Interviewer: The binder covers a patch of Migration and invasion enhancer 1, from Pancrustacea, that includes a cysteine-bearing helix, a loop arginine and part of the C-terminal tail.

The target sequence is: MTKVDVEYCGVCNYKRKCQELAQTVKSLCPDIDVHCHQGRRGSFEVTINDTLVHSKLQSMAFPDFQDVAQTVKDVDDGKKSPTSVSQQPITDCNLM

The starting antibody Fv is: VH: EVQLVESGGGLVKPGGSLRLSCAASGFTIRNYDMSWVRQTPEKRLEWVATILRVFGEKYFPDSVQGRFTISRDNAKNSLYLQMNSLRAEDTAVYYCARLLVEDTDEDEYSWGQGTTVTVSS VL: DIVMTQTPLSLSVTPGQPASISCKSSQSLQLSNGKNLLNWYLQKPGQSPQLLIYLASNRASGVPDRFSGSGSGTDFTLKISRVEAEDVGVYYCLQDIEGPLTFGGGTKVEIK

Co-folded model of the target and the binder:
Amino acid sequence: MTKVDVEYCGVCNYKRKCQELAQTVKSLCPDIDVHCHQGRRGSFEVTINDTLVHSKLQSMAFPDFQDVAQTVKDVDDGKKSPTSVSQQPITDCNLM
Amino acid sequence: EVQLVESGGGLVKPGGSLRLSCAASGFTIRNYDMSWVRQTPEKRLEWVATILRVFGEKYFPDSVQGRFTISRDNAKNSLYLQMNSLRAEDTAVYYCARLLVEDTDEDEYSWGQGTTVTVSS
Amino acid sequence: DIVMTQTPLSLSVTPGQPASISCKSSQSLQLSNGKNLLNWYLQKPGQSPQLLIYLASNRASGVPDRFSGSGSGTDFTLKISRVEAEDVGVYYCLQDIEGPLTFGGGTKVEIK
């Protein structure tokens, strides 16, 4: 079963972002749960089958949620291995 | 010895602006998440702002979002709070602090002595 | 937002007697790994707050062992086994599990 894990920054209030991602994945892959857990400050780190496909700690950006969901679907369908996903534009809402 | 010294407080009219400074010594400010916390006249403590060491990302409660910003100057080892559109309810003693605790951190989690901001007509 | 409720609002304690302060949160402060993200601070008269307890039960450096923290989930307690004159002040709990970071309303401890 394809495993999707997200480490997120709780004090940053990224729980909502993780829930949005989980919903986006569920809409394409109804049988796949996204496991959200609190971790490092500033984090939003997405892994599929233990492969890191996005790191906010490295890129400053959130991932494109639709691309994450599509990648999960393709991996679950056996079409490809987990690969890096595209990212959202960086905004100045919470950045210097 | 870790030390934080705030300055820049004063009396300001509603709608005004004020910039608070926090000089850090005994540690390198770039390596830590830094916060501002205020204490109201009623002695309530309210978190005001945090800047993470990771990319300098900034977080604020809704009460000050869009009015306050936090910044640091790593060369001066200093933290700042820019306060705009001040309101009477912003009246408080403002503290600079290493507020966010690490799991096994044995360092001092110091707060500064505070600087007083009074917003009054 | 997580609401932090402290009780009592104030305590008057005979020197050498125990004291107990409650902090209750509107949501669990417990991570999946079992850690509780709840800190206790003491603000002595005329001073800024100082950290006493982190992760619900760990004493900060230099804090006497008469201070202890306990609890999990939504219910937390700070105990002072024998109150001394230097323990006078206002005690605050803080949650740092979820933004916005929120403090309890404080508990004033006095010697009678």

How should I read the results?

Designer: Structures and outcomes alike come from computer predictions of the interface, with nothing measured in a lab. H: and L: mark the antibody's heavy and light chains, and target residues have no prefix. Numbering is sequential along each chain.

Interviewer: The first round is H:D33T, in CDR-H1. What happens?

Designer: The modelled interface deteriorates. The aspartate forms a salt bridge with R41, whereas the uncharged threonine makes no lasting contact. The bridge from H:E102 to R41 disappears too.

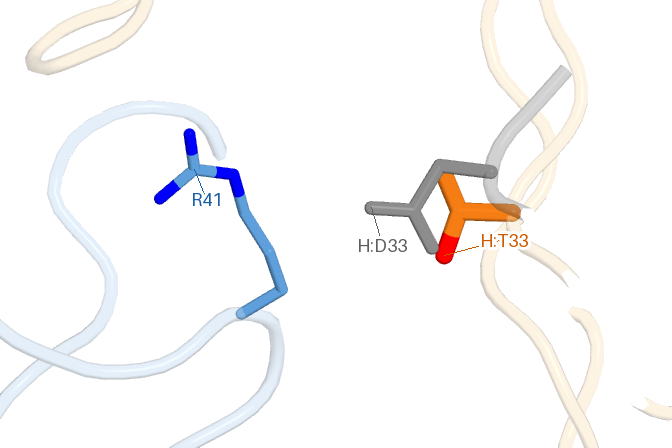
H:D33T beside R41, with the old side chain gray, the new one orange and the target blue. Dashes in these pictures mark polar contacts in a single prediction; a bond that most other predictions lack is treated as absent in the text.

Interviewer: What about H:Y59R, in CDR-H2?

Designer: It makes the modelled interface deteriorate. The tyrosine rests against C12 and Y14 and hydrogen bonds to Y14. The arginine cannot be placed reliably, so losing those contacts is only a possible explanation.

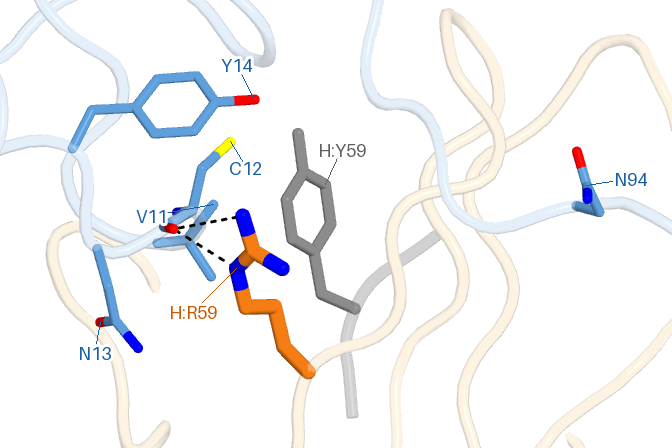
H:Y59R with V11, C12, N13 and Y14.

Interviewer: And H:V101A, in CDR-H3?

Designer: The modelled interface is about the same. Valine hydrogen bonds to R41 through its backbone, while alanine only grazes it, and H:Y59 stops packing against Y14. These losses apparently cost little, but without a gain the valine stays.

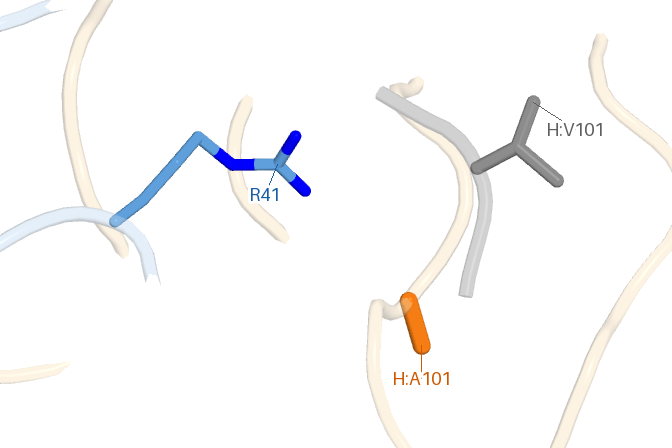
H:V101A near R41, with the old binder overlaid on the new pose.

Interviewer: How does H:L52F fare in CDR-H2?

Designer: Here the modelled interface deteriorates. Leucine lies against R41, and the phenylalanine's position is uncertain. A rigid ring may be too bulky for that space.

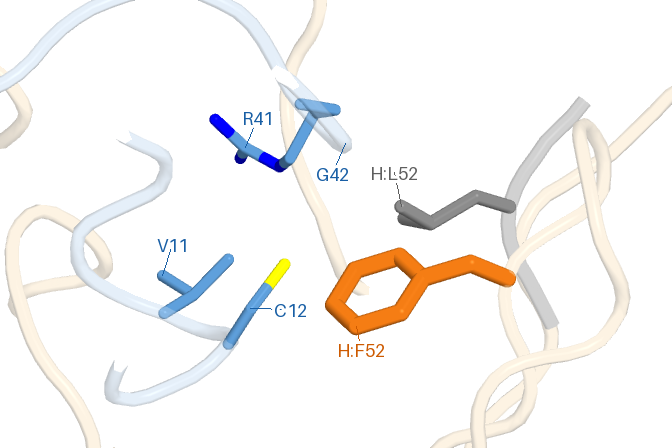
H:L52F among V11, C12, R41 and G42.

Interviewer: What does H:L100Q do in CDR-H3?

Designer: With glutamine, the modelled interface deteriorates. Leucine's packing against R41 dwindles to a faint touch, while H:F55 loses L57 and H:Y59 no longer packs against Y14. A nonpolar side chain probably suits the arginine's hydrocarbon stem better.

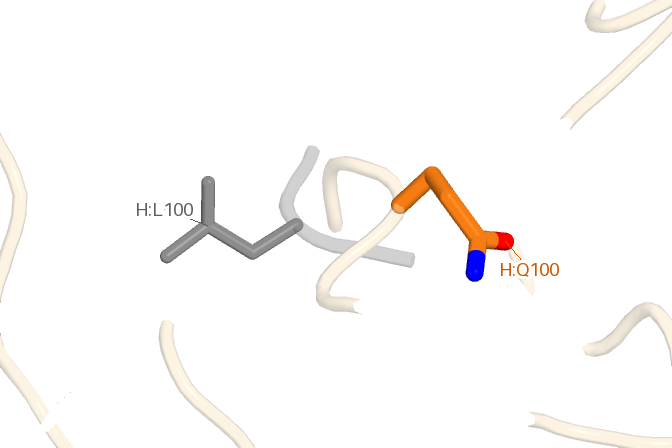
H:L100Q, with the old binder overlaid on the new pose and no target residue near enough to draw.

Interviewer: Back in CDR-H1, what comes of H:D33Q?

Designer: The modelled interface deteriorates. Glutamine touches R41 but cannot replace the salt bridge, and H:F55 loses contact with L57. Together with the threonine result, this suggests that the negative charge matters.

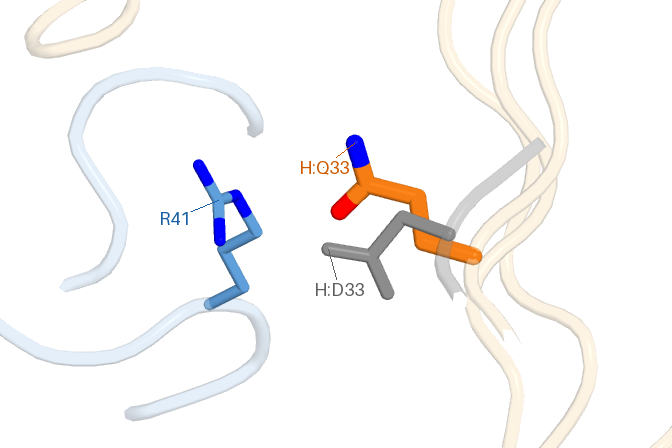
H:D33Q beside R41.

Interviewer: And H:L52Y?

Designer: The modelled interface deteriorates sharply. Where leucine meets R41, tyrosine has no dependable placement. Both aromatic substitutions fare badly, which fits a shortage of room, though no contacts explain why tyrosine costs more.

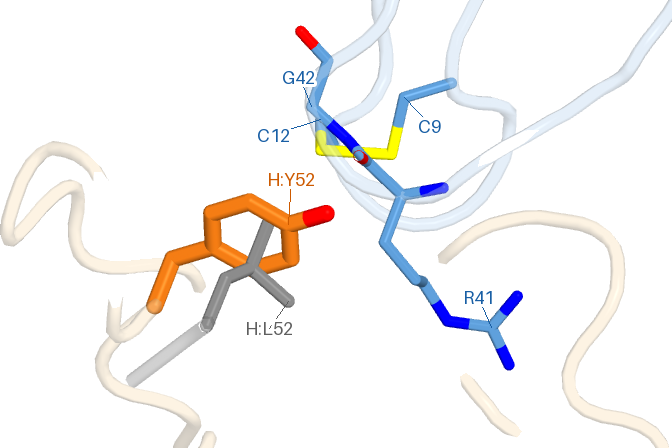
H:L52Y among C9, C12, R41 and G42.

Interviewer: What follows from H:V101F?

Designer: The modelled interface holds level, and valine is retained. Phenylalanine makes the same backbone hydrogen bond to R41. Since alanine is also tolerated, side-chain size seems unimportant here.

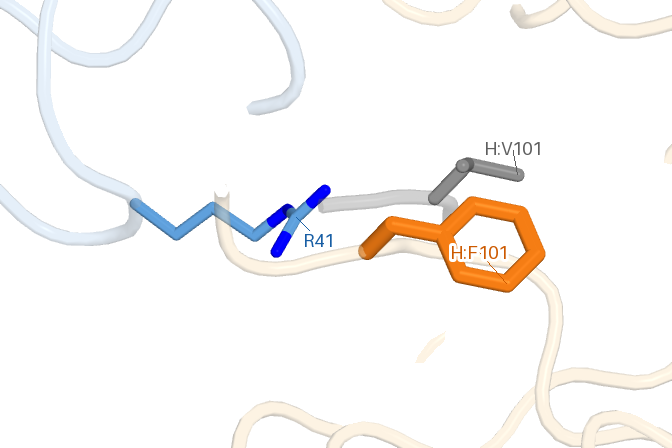
H:V101F beside R41.

Interviewer: This round pairs H:L52I with H:Y59E. What is the result?

Designer: A large deterioration of the modelled interface. The original residues contact R41, C12 and Y14, but neither replacement can be located with confidence. Altered branching or the added charge could be responsible, and the pair does not separate them.

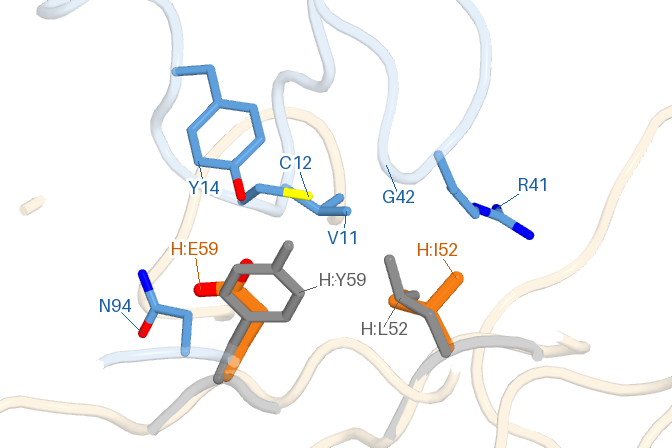
H:L52I and H:Y59E overlaid on the earlier pose, near C12, Y14 and R41.

Interviewer: How about reversing a CDR-H2 charge with H:E57K?

Designer: The modelled interface deteriorates. Glutamate forms a salt bridge with K56, hydrogen bonds to Y14 and touches L95, while lysine just leans on Y14. H:Y59 trades Y14 for V11, H:F55 loses L57, and L:L31 picks up G39. A positive charge near K56 is plausibly unwelcome.

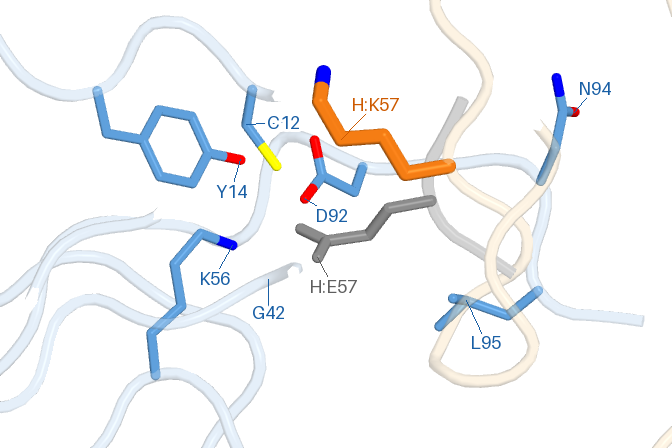
H:E57K with Y14, K56 and L95.

Interviewer: On the light chain, what does L:L37F do?

Designer: That substitution makes the modelled interface deteriorate. This CDR-L1 leucine has no persistent target contact, and the phenylalanine's placement is unreliable, so the contacts offer no explanation.

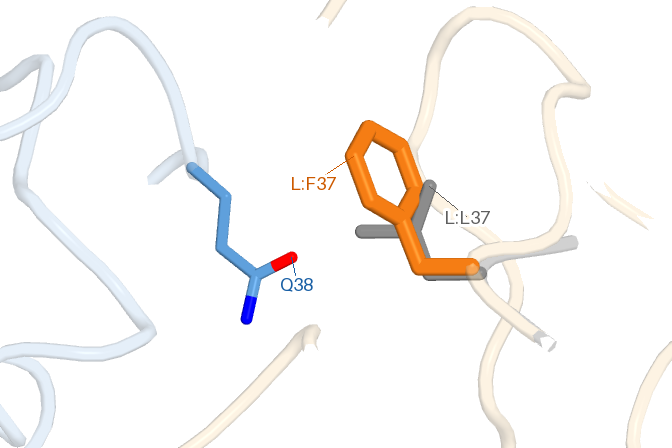
L:L37F overlaid on the earlier pose, near Q38.

Interviewer: And H:Y59M together with L:G99Y, in CDR-L3?

Designer: The modelled interface deteriorates greatly. Beforehand, the glycine shares a backbone hydrogen bond with G10, and H:Y59 covers C12 and Y14. Afterward, neither position is predicted with confidence. Tyrosine might crowd the close approach to G10, but either substitution could be at fault.

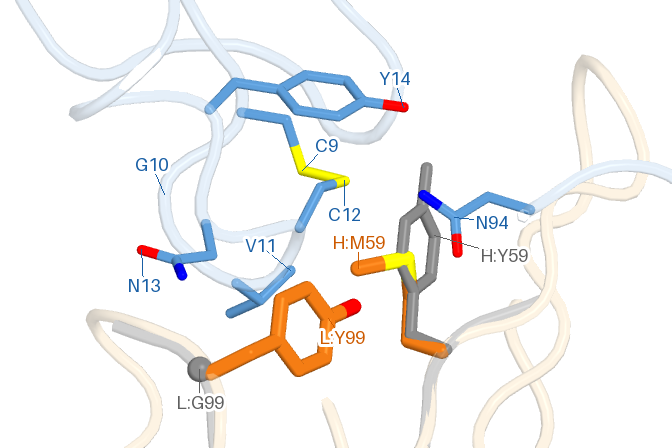
H:Y59M and L:G99Y overlaid on the earlier pose, near G10, C12 and Y14.

Interviewer: What happens with H:E57D?

Designer: The modelled interface is essentially unchanged, so the starting sequence remains the best design so far. The shorter acid keeps the bridge to K56 and the hydrogen bond to Y14. It gives up L95, and H:Y59 loses its own bond to Y14, at little apparent cost.

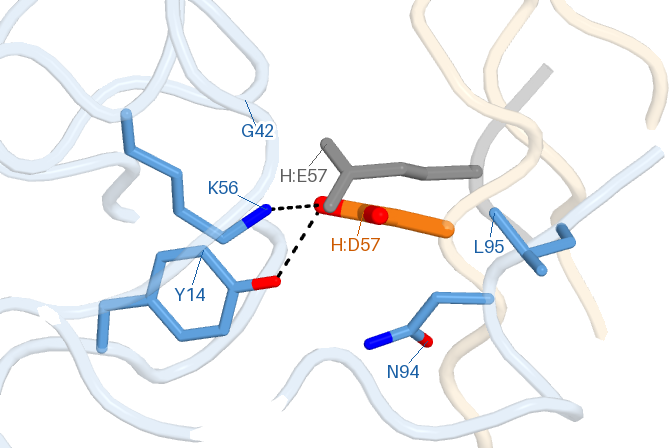
H:E57D with Y14, K56 and L95.

Interviewer: And H:Y59N together with L:G99A?

Designer: The modelled interface improves, and both substitutions are carried forward. In place of the tyrosine's contacts with C12 and Y14, asparagine hydrogen bonds to the backbone of V11 and C12. Alanine keeps glycine's backbone bond to G10 and adds packing against V11 and N13.

Nearby, L:E98 gains a hydrogen bond to Y8, H:E57 settles against Y14, H:L52 shifts from R41 to C12, and H:F55 loses L57. Compact side chains may fit this helix more closely, though neither substitution can be credited alone.

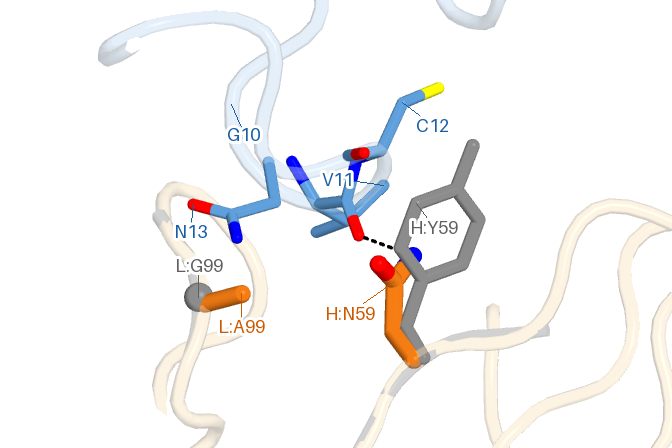
H:Y59N and L:G99A with G10, V11, C12 and N13, the old binder overlaid on the new pose.

Interviewer: From that design, what do H:F55S and H:L100R do?

Designer: Against the best design so far, the modelled interface deteriorates, and both are dropped. In that design H:F55, in CDR-H2, nestles against M60, I90 and L95. Serine exchanges this for a backbone hydrogen bond to N94. H:L100 packs against V11 and R41, and arginine keeps V11 but puts a positive charge beside R41. H:R53 also gains contact with R41. Lost hydrophobic packing, charge repulsion or both could explain the outcome.

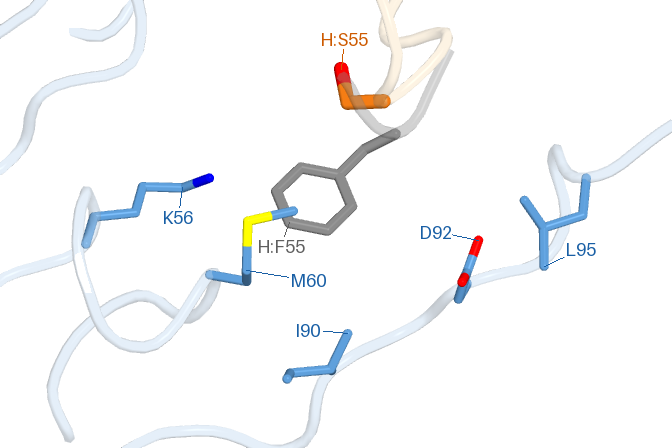
H:F55S with M60, I90 and L95.

Interviewer: What about L:S32R, in CDR-L1?

Designer: With arginine the modelled interface improves, so it is kept. Serine only brushes H37, while the longer side chain lies against it, hydrogen bonds to it and forms a salt bridge with D5. Reaching these strand residues seems to outweigh the loss of the bond from H:N59 to the C12 backbone.

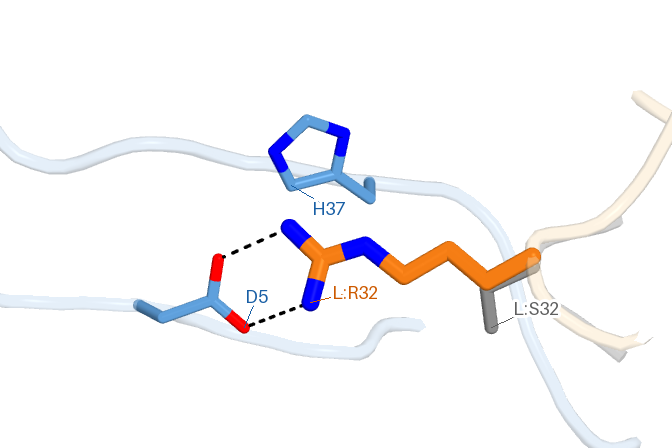
L:S32R with D5 and H37.

Interviewer: And how does H:E57I fare?

Designer: The modelled interface improves, and isoleucine joins the best design so far. The glutamate's bonds to Y14 and K56 give way to packing against C12, and H:F55 gains a backbone-to-backbone hydrogen bond with N94. So the acid appears dispensable, at least in this background. A nonpolar side chain may avoid the cost of stripping water from a charge, which either acid partly repays through K56 and lysine cannot.

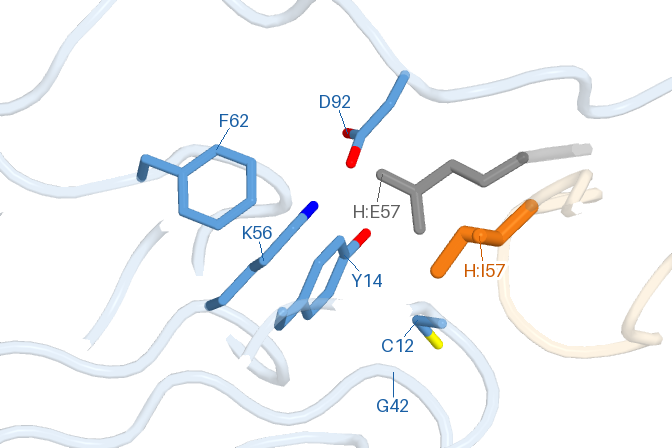
H:E57I with C12, Y14 and K56.

Interviewer: Which design is best overall?

Designer: The one carrying H:E57I, H:Y59N, L:S32R and L:G99A. Its modelled interface is greatly improved over the start and is predicted with confidence.

Its sequence is: VH: EVQLVESGGGLVKPGGSLRLSCAASGFTIRNYDMSWVRQTPEKRLEWVATILRVFGIKNFPDSVQGRFTISRDNAKNSLYLQMNSLRAEDTAVYYCARLLVEDTDEDEYSWGQGTTVTVSS VL: DIVMTQTPLSLSVTPGQPASISCKSSQSLQLRNGKNLLNWYLQKPGQSPQLLIYLASNRASGVPDRFSGSGSGTDFTLKISRVEAEDVGVYYCLQDIEAPLTFGGGTKVEIK

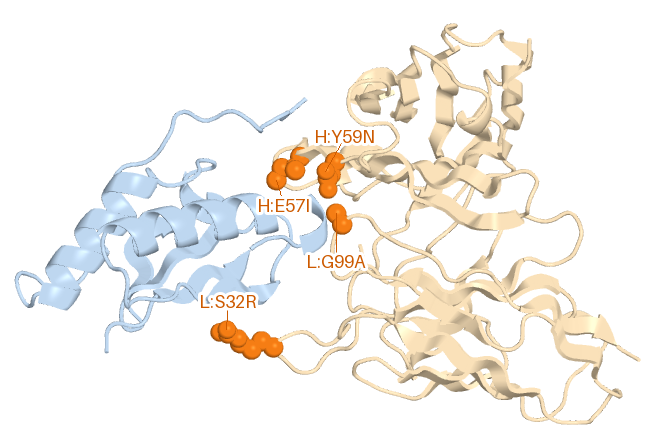
The final complex, with the target pale blue, the binder pale orange and the side chains changed from the start as orange spheres.

Interviewer: What does this target want from a binder?

Designer: The predictions favor surrounding R41 with acids at H:D33 and H:E102 and aliphatic packing from H:L52 and H:L100. H:V101 contributes through its backbone and tolerates smaller or larger side chains.

Around G10 to N13, they favor the compact pairing of H:N59 and L:A99, with nonpolar H:I57 against C12 and L:L101 against V11. On the strands, a long, positive L:R32 reaches D5 and H37, while L:E98 hydrogen bonds to Y8 and Q38. The aromatic H:F55 covers L57 and M60.

They disfavor neutralizing H:D33, making H:L100 polar, and putting aromatic rings at H:L52 or L:L37. Positive charge is favored near D5, but is best avoided at heavy-chain positions 57 and 59, and possibly beside R41.